Mutational analysis of a nanobody designed against a Bacteroides DUF4248 protein

The target was a DUF4248 domain-containing protein from Bacteroides, with the sequence: MENEIFTVRCYSKSELAMMYFPELSQEMASQKLKRWIRRCTPLMGELAECGFSTSSCRKDLTPREVRLIVRHLGEPFYPEEV

The starting nanobody, numbered sequentially along its chain, was: QLQLQESGPGLVKPSETLSLTCTVSGGSIRRYRVHWGWIRQPPGKGLEWIGHILVNGNAHYEPSLENRVTISVDTSKNQFSLKLSSVTAADTAVYYCARYDLETEEDHRGQGTLVTVSS

Predicted structure:
């Protein structure tokens, strides 16, 4: 059985969101991930230093932005408990 | 049901290390998408975030404290801890441990413990 492995690289915002919430539509997953990011004030602070905004039209996340997100929220595909 | 309880010395001498432990009961520290955190309230001031950790070891700290603070998890004891080195009188505060569940968006906070830095 193949385990899903997360790699830090460039992802589109919707691609990353679907990895976190594969049971949701693309639109709903993107909104949910945006909400999780906004609620994590330390993450928002670090992302803002990179020029990130949750209201930006930019589609893609840089590897640095992806690393920040997964370090604060945990990786996609992680089990409920470790 | 879920409860957080701070423990540790209430008096710390300047330049020494403040060390606190939070014991988690009624729930498991092994839950992955949870921020296990520390906040404090200095006398006459608002709450200040110190930092938090996920159970996989990823920790994040308030930038002004980053060089002096360590948060760690002991899953065998269902506890997490705070160490703040090189303390001064400015570190006198009520310290709270906290739990924020990213999935359920539930917040829990301990009763708080006063730590006084004094010679």
């Amino acid at each position: 059985m193949e385990n899903e492995i997360f790699t830090v690289r460039c992802y589109s915002k919707s691609e990353l969101a679907m990895m976190y919430f594969p049971e949701l539509s693309q639109e709903m997953a993107s909104q949910k991930l945006k909400r999780w990011i906004r609620r994590c004030t330390p993450l928002m602070g670090e992302l803002a230093e990179c020029g990130f905004s949750t209201s930006s039209c930019r589609k893609d996340l840089t590897p640095r932005e992806v690393r920040l997100i997964v370090r604060h929220l945990g990786e996609p595909f992680y089990p409920e408990e470790v | 049901q879920l409860q957080l309880q701070e423990s540790g010395p209430g008096l710390v001498k300047p330049s020494e290390t403040l060390s606190l432990t939070c014991t988690v009961s009624g729930g498991s520290i092994r839950r992955y998408r949870v921020h296990w955190g520390w906040i404090r309230q200095p006398p006459g001031k608002g709450l200040e975030w110190i930092g938090h950790i996920l159970v996989n070891g990823n920790a994040h700290y308030e930038p002004s404290l980053e060089n002096r603070v360590t948060i760690s998890v002991d899953t065998s004891k269902n506890q997490f801890s705070l160490k703040l080195s090189s303390v001064t009188a400015a570190d006198t505060a009520v310290y709270y441990c906290a739990r924020y569940d990213l999935e359920t968006e539930e917040d829990h906070r301990g009763q708080g413990t006063l730590v006084t830095v004094s010679s």

All structures and effects came from comparing computationally predicted complexes, and none was measured.

1. The first step put isoleucine in place of Tyr32 in the binder's CDR1. The tyrosine lay against target Gly74, Tyr78 and Val82 and hydrogen bonded to the backbones of Glu75 and Glu80. Predicted affinity decreased, so the starting nanobody remained the parent sequence, the best design so far. Isoleucine retained only the Tyr78 contact, and binder Arg30 lost its main-chain bond to target Val82. A looser hold on the target's C-terminal tail probably outweighed a new contact between binder Leu54 and target Leu73.

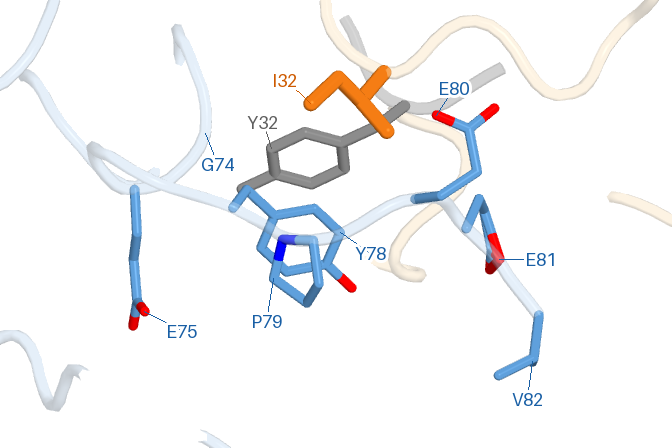
Isoleucine (new side chain, orange) in place of Tyr32 (old side chain, gray), with target Gly74, Glu75 and Tyr78 to Val82 in blue. These views use one predicted model apiece and draw its polar contacts as dashes; the discussion ignores those that don't recur across predictions.

2. CDR1 next received lysine in place of Arg31, histidine in place of Arg33 and tyrosine in place of His35. Arg31 grazed target Glu80 and Glu81. Arg33 rested on target Tyr20 and Trp36 and hydrogen bonded to the backbone from Leu73 to Glu75, while His35 bonded to that of His72. The calculation strongly disfavored the combination and gave no reliable binding mode. Disrupted backbone recognition was a plausible cause, although no single mutation could be blamed.

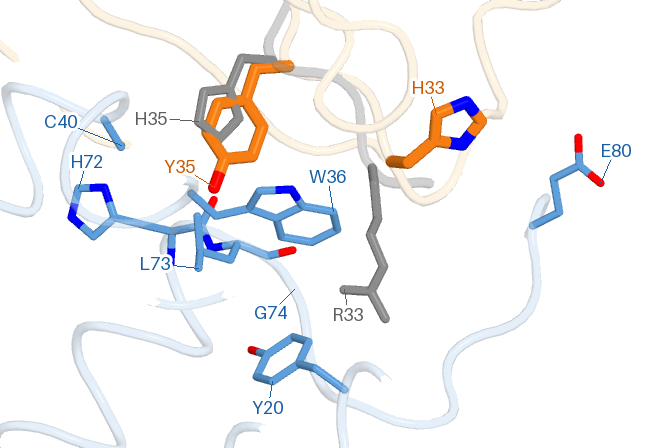
Histidine in place of Arg33 and tyrosine in place of His35, overlaid on the parent pose near target Tyr20, Trp36 and His72.

3. This step combined valine in place of Tyr32, tyrosine in place of His35 and arginine in place of Glu105. Tyr32 and His35 engaged the target's tail and His72, respectively, while Glu105 in CDR3 formed salt bridges with target Arg35 and Arg39. The modelled interface deteriorated severely, and the nanobody could not be placed with confidence. Repulsion between arginines may have compounded the CDR1 changes.

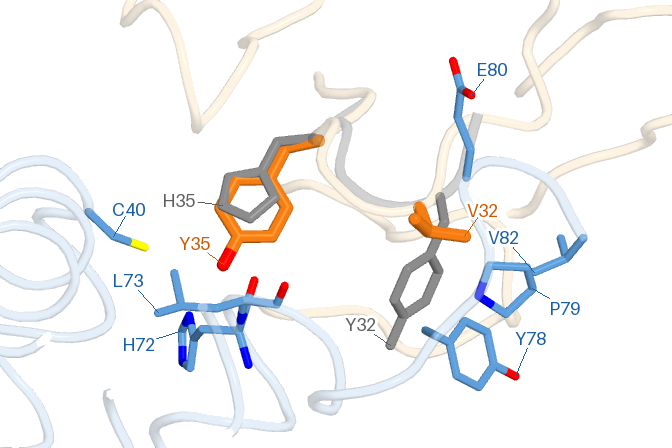
Valine in place of Tyr32 and tyrosine in place of His35, overlaid on the parent pose near target His72, Tyr78 and Val82.

4. Tyrosine was introduced in place of Arg31, glycine in place of Arg33 and aspartate in place of Glu105. The original residues respectively skirted the target's acidic tail, gripped its Leu73 to Glu75 backbone and paired with its Arg35 and Arg39. The set was predicted to be highly damaging. No dependable complex emerged, perhaps because glycine removed an anchoring side chain while aspartate shortened the reach of the negative charge.

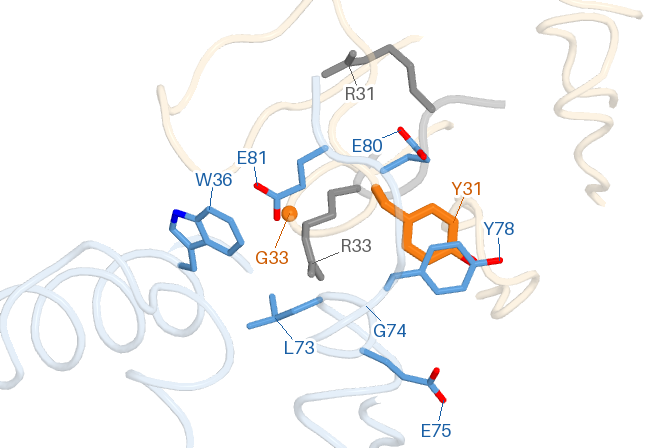
Glycine in place of Arg33 and tyrosine in place of Arg31, with target Trp36, Leu73 to Glu75, Glu80 and Glu81.

5. The next variant carried lysine in place of Arg31, serine in place of His35 and tryptophan in place of Leu102. Arg31 lay at the edge of the target's tail, His35 bonded to target His72, and Leu102 in CDR3 touched target Leu73. Predicted affinity decreased sharply, with no well-defined orientation for the binder. Serine may have been too short or tryptophan too large, but their effects could not be separated.

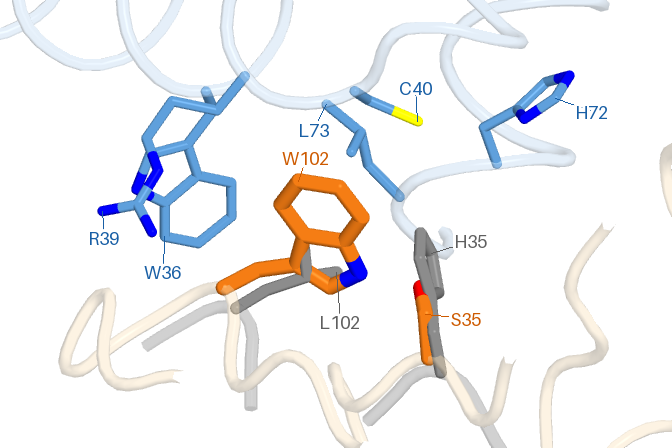
Tryptophan in place of Leu102 and serine in place of His35, with target Trp36, Arg39, Cys40, His72 and Leu73.

6. Tryptophan was tested in place of Glu105, the CDR3 partner of target Arg35 and Arg39. The mutation was predicted to be strongly deleterious and left the binding geometry unresolved. This suggested that the basic face of the target helix needed a carboxylate, for which a large neutral ring could not substitute.

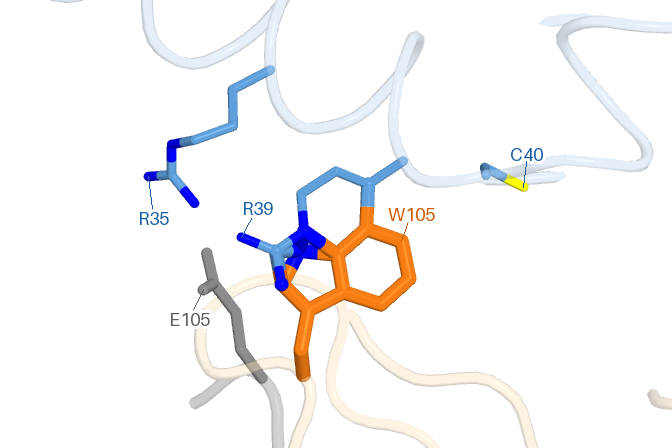
Tryptophan in place of Glu105, with target Arg35, Arg39 and Cys40.

7. In CDR2, phenylalanine was put in place of His60, which leaned on target Arg71 and His72 and hydrogen bonded to the latter. The modelled interface improved, and this variant became the parent sequence. Phenylalanine kept the packing against both residues without the hydrogen bond. The site therefore appeared to reward ring contact more than polarity, possibly because a phenyl group costs less to remove from water than an imidazole.

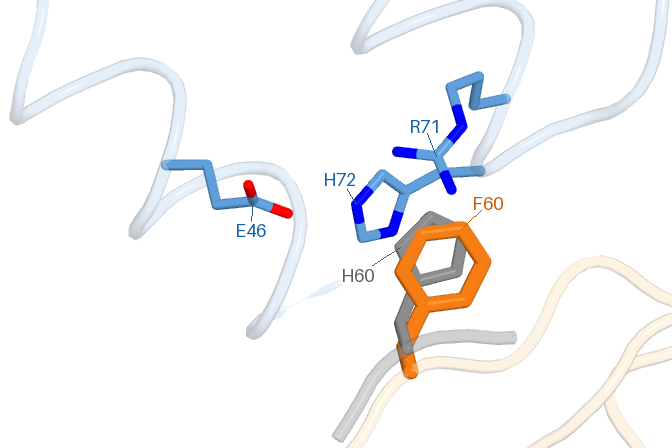
Phenylalanine in place of His60, with target Glu46, Arg71 and His72.

8. The Phe60 parent sequence was given tyrosine in place of Asp107, a CDR3 residue that formed a salt bridge with target Arg39. The calculation disfavored this mutation. Tyrosine found no persistent partner on the target, so the ion pair was apparently lost without compensation.

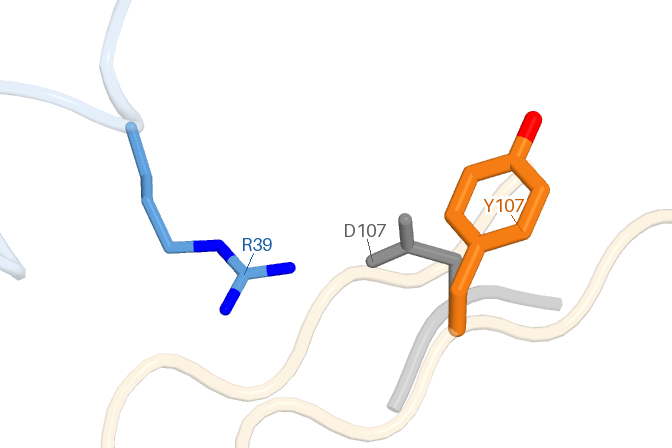
Tyrosine in place of Asp107, with target Arg39.

9. Histidine was examined in place of Arg33, which lay on target Tyr20 and Trp36 and bonded to the Leu73 to Glu75 backbone. The change was predicted to be deleterious. Histidine kept the aromatic contacts and touched Gly74, but hydrogen bonded only to Glu75. Binder His35 and Leu54 gained contacts with target Cys40 and Leu73, respectively, whereas Arg30 and Val55 lost interactions with target Val82. The compact ring seemed unable to span the backbone as arginine's guanidinium group had.

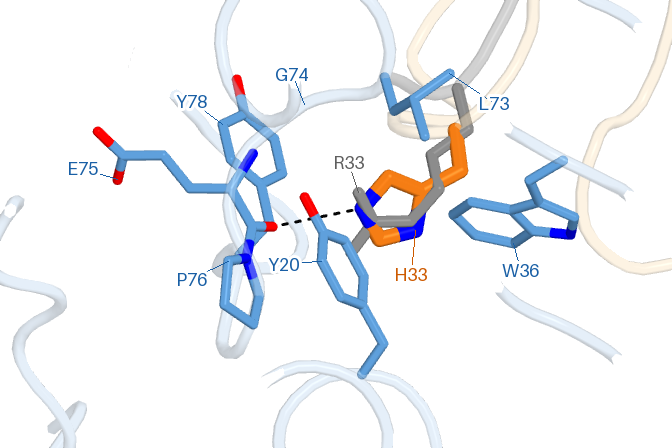
Histidine in place of Arg33, with target Tyr20, Trp36 and Leu73 to Glu75.

10. Arginine was introduced in place of Glu103, which rested against target Trp36 from CDR3. Predicted affinity decreased greatly. The new residue gave up Trp36 but formed a salt bridge with target Glu80 and a backbone hydrogen bond to Lys32. Losing the tryptophan contact may have mattered, although the contacts did not explain so large a penalty.

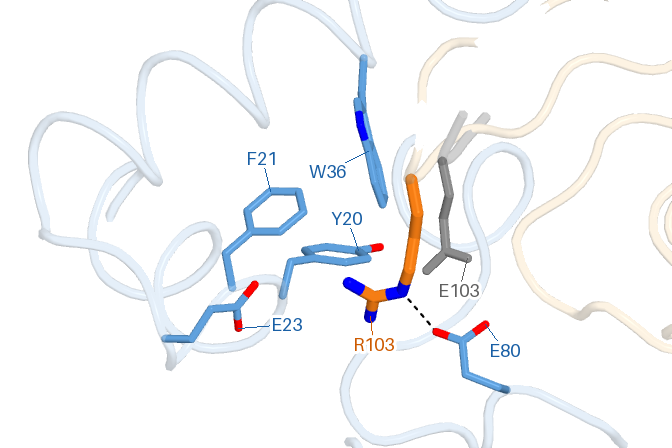
Arginine in place of Glu103, with target Tyr20, Trp36 and Glu80.

11. This step spanned the CDRs, with phenylalanine in place of Tyr32, valine in place of Phe60 and threonine in place of Asp101. Tyr32 lay along the target's tail and bonded to its Glu75 backbone, Phe60 covered target Arg71 and His72, and Asp101 only brushed target Arg39. The variant was heavily disfavored by the calculation and had no credible docked arrangement. Removal of the hydroxyl at position 32, the ring at 60 or the charge at 101 could each have contributed.

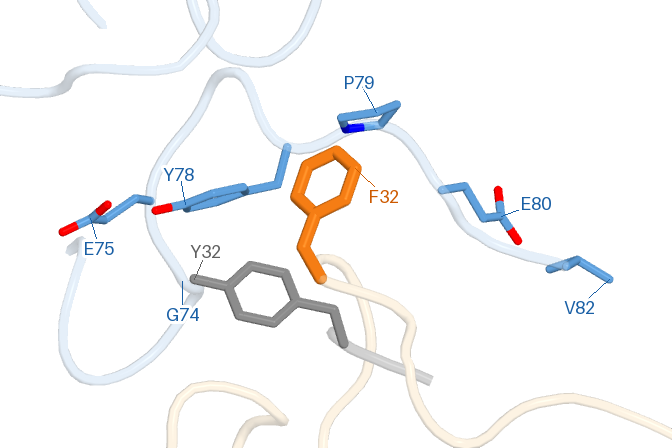
Phenylalanine in place of Tyr32, with target Gly74, Glu75, Tyr78 and Val82.

12. Methionine was put in place of Glu105, which in this parent sequence contacted target Arg35 and Arg39 and formed a salt bridge with Arg35. The mutation was predicted to be severely damaging, and the binder's position became uncertain. Because a flexible chain close to glutamate in size fared as poorly as tryptophan, lost charge was a likelier explanation than bulk.

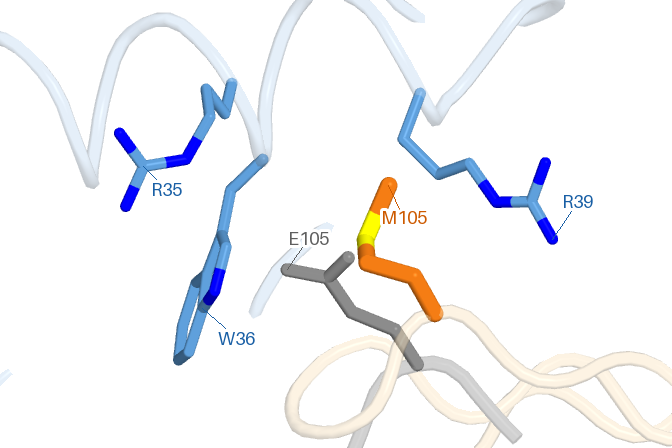
Methionine in place of Glu105, with target Arg35, Trp36 and Arg39.

13. Lysine in place of Arg31 was combined with aspartate in place of Asn56 in CDR2 and tyrosine in place of Glu103. Of the original residues, only Glu103 had a consistent partner, target Trp36. The modelled interface deteriorated markedly. Tyrosine contacted target Phe21, Glu23 and Trp36, with a hydrogen bond to Glu23 and a backbone bond to Lys32. Binder Lys31 scarcely reached target Glu80, and Asp56 remained unengaged. Meanwhile, binder Arg30 and Val55 lost interactions with target Val82, and Arg33 lost its bond to Gly74. The gains in CDR3 may thus have come at the expense of the grip on the tail.

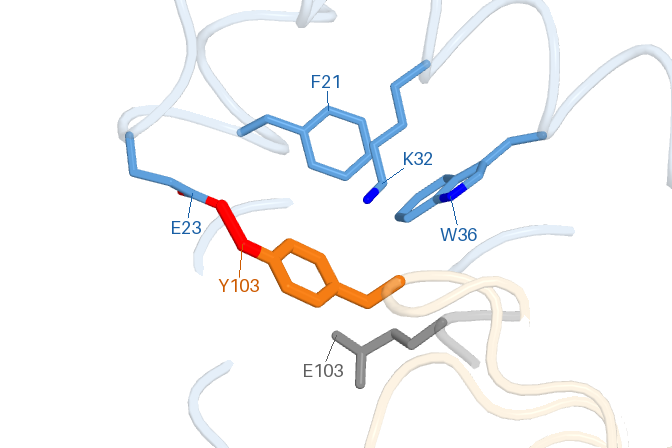
Tyrosine in place of Glu103, with target Phe21, Glu23, Lys32 and Trp36.

14. CDR2 received methionine in place of Val55, which touched the target's terminal Val82. The mutation was predicted to be neutral and was not carried forward. Methionine preserved that contact, while binder Leu54 reached target Leu73 and Glu105 gained a backbone hydrogen bond to target Arg39. The site seemed to accommodate a longer hydrophobic chain without profiting from it.

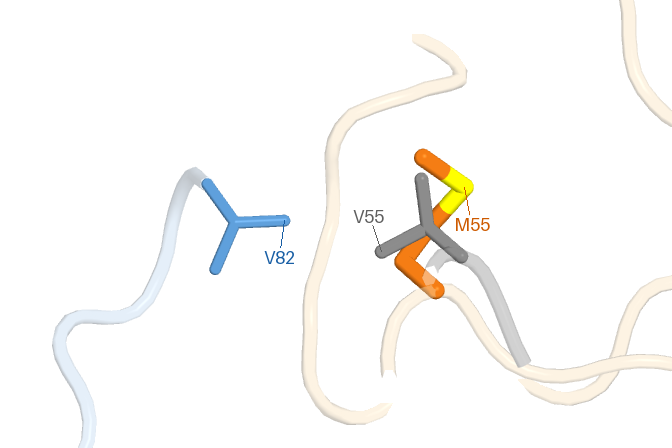
Methionine in place of Val55, with target Val82.

15. Tyrosine was tested alone in place of His35, the CDR1 residue bonded to the backbone of target His72. A large decrease in predicted affinity followed, and no trustworthy complex was obtained. The longer ring probably could not reproduce histidine's bonding geometry. This mutation might by itself have accounted for the outcomes of steps 2 and 3.

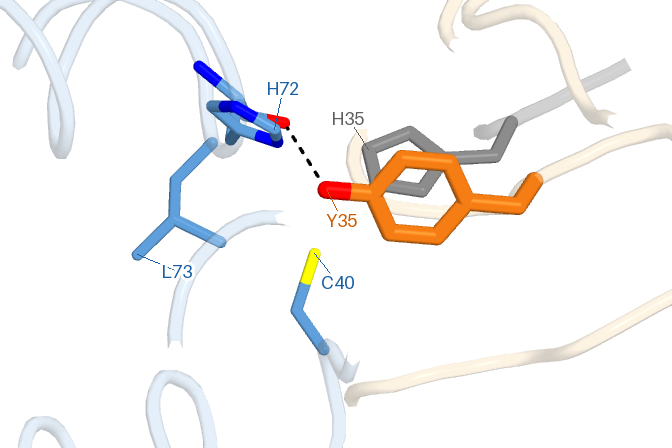
Tyrosine in place of His35, with target Cys40, His72 and Leu73.

16. Isoleucine in place of Tyr32 was combined with serine in place of Asn56 and phenylalanine in place of Leu102. Tyr32 contacted target Gly74, Glu75, Tyr78 and Val82, Asn56 had no regular partner, and Leu102 touched target Leu73 and made a backbone hydrogen bond to Trp36. Predicted affinity increased, and all three mutations joined Phe60 in the parent sequence. Ile32 lay along target Tyr78 to Val82, with a main-chain bond to Glu80. Phe102 kept leucine's interactions and added packing against target Trp36 and Arg39. Ser56 made no lasting contact, but nearby Asn58 gained a hydrogen bond to target Arg71. Broader coverage of the tail and helix plausibly explained the gain. No mutation could be credited individually, and the contrast with step 1 suggested that the effect of Ile32 depended on its context or was offset by the other changes.

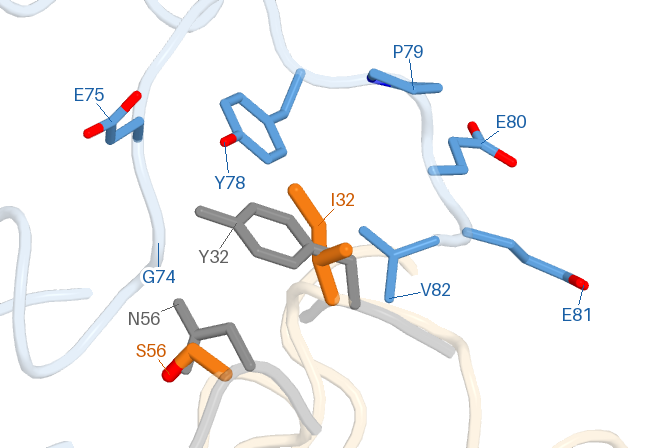
Isoleucine in place of Tyr32 and serine in place of Asn56, with target Gly74, Glu75 and Tyr78 to Val82.

17. CDR1 was then given threonine in place of Ser28, lysine in place of Arg31 and lysine in place of Arg33. Ser28 lightly touched target Glu81, Arg31 now paired with Glu80 and lay against Glu81, and Arg33 retained its aromatic and backbone contacts. These conservative mutations were predicted to be highly deleterious, leaving no convincing binding mode. Lysine preserves charge but lacks arginine's planar array of hydrogen bond donors, so charge alone was probably insufficient at one or both positions.

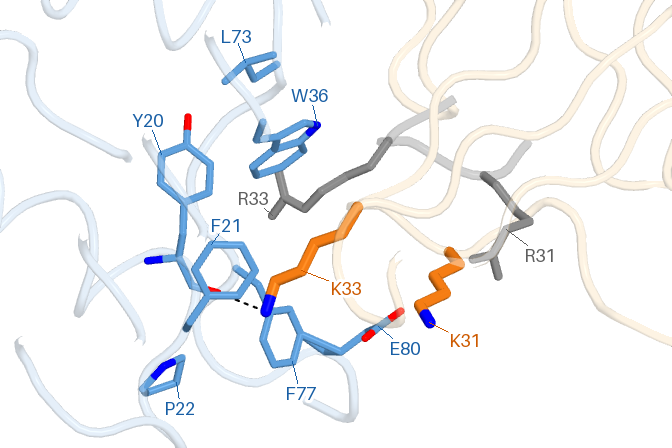
Lysine in place of Arg33 and of Arg31, with target Tyr20, Trp36, Leu73 and Glu80.

18. Histidine was again put in place of Arg33, which still contacted target Tyr20, Trp36 and the Leu73 to Glu75 backbone. The modelled interface deteriorated, and the parent sequence was retained. Histidine touched Tyr20, Trp36 and Gly74 but hydrogen bonded only to Leu73. Although binder Phe102 gained contact with target Cys40, Arg30 and Ile32 lost their main-chain bonds to the tail, and Ile32 parted from Glu81. As in step 9, arginine appeared to help hold neighboring CDR1 residues against the tail.

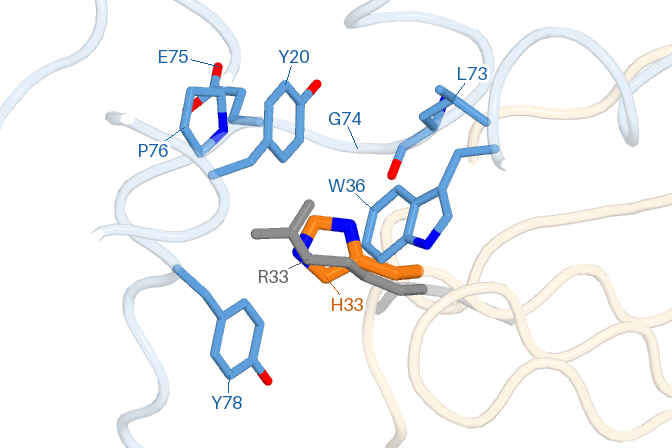
Histidine in place of Arg33, with target Tyr20, Trp36, Leu73 and Gly74.

The best design arose in step 16 and carried Ile32, Ser56, Phe60 and Phe102. It was strongly favored over the starting nanobody by the calculation, and its interface was predicted with confidence. Its sequence was: QLQLQESGPGLVKPSETLSLTCTVSGGSIRRIRVHWGWIRQPPGKGLEWIGHILVSGNAFYEPSLENRVTISVDTSKNQFSLKLSSVTAADTAVYYCARYDFETEEDHRGQGTLVTVSS

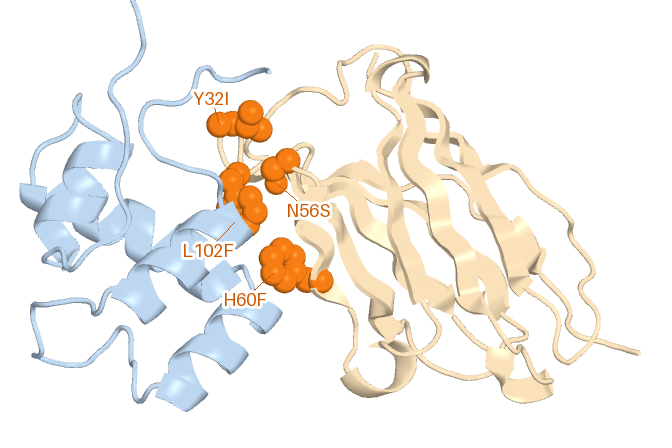
The final complex, with the target in pale blue, the binder in pale orange and the side chains that differ from the start as orange spheres.

Overall, the predictions favored a binder that held the target's C-terminal backbone through CDR1 and met its basic helix through CDR3. In CDR1, this meant arginine at position 33 to span target Leu73 to Glu75, histidine at 35 to bond with His72, and main-chain pairing with the tail from positions 30 and 32. In CDR3, it meant acidic side chains at 105 and 107 opposite target Arg35 and Arg39, with glutamate retained at 103 beside Trp36. Phenylalanine was preferred to histidine at position 60 against target Arg71 and His72, and either valine or methionine suited position 55. Ile32 and Phe102 were favored only as part of a set that included Ser56. The predictions argued against removing the charge at 105 or 107, shortening Arg33, enlarging His35 or placing arginine at 103, and suggested caution toward new contacts gained at the cost of those with the tail.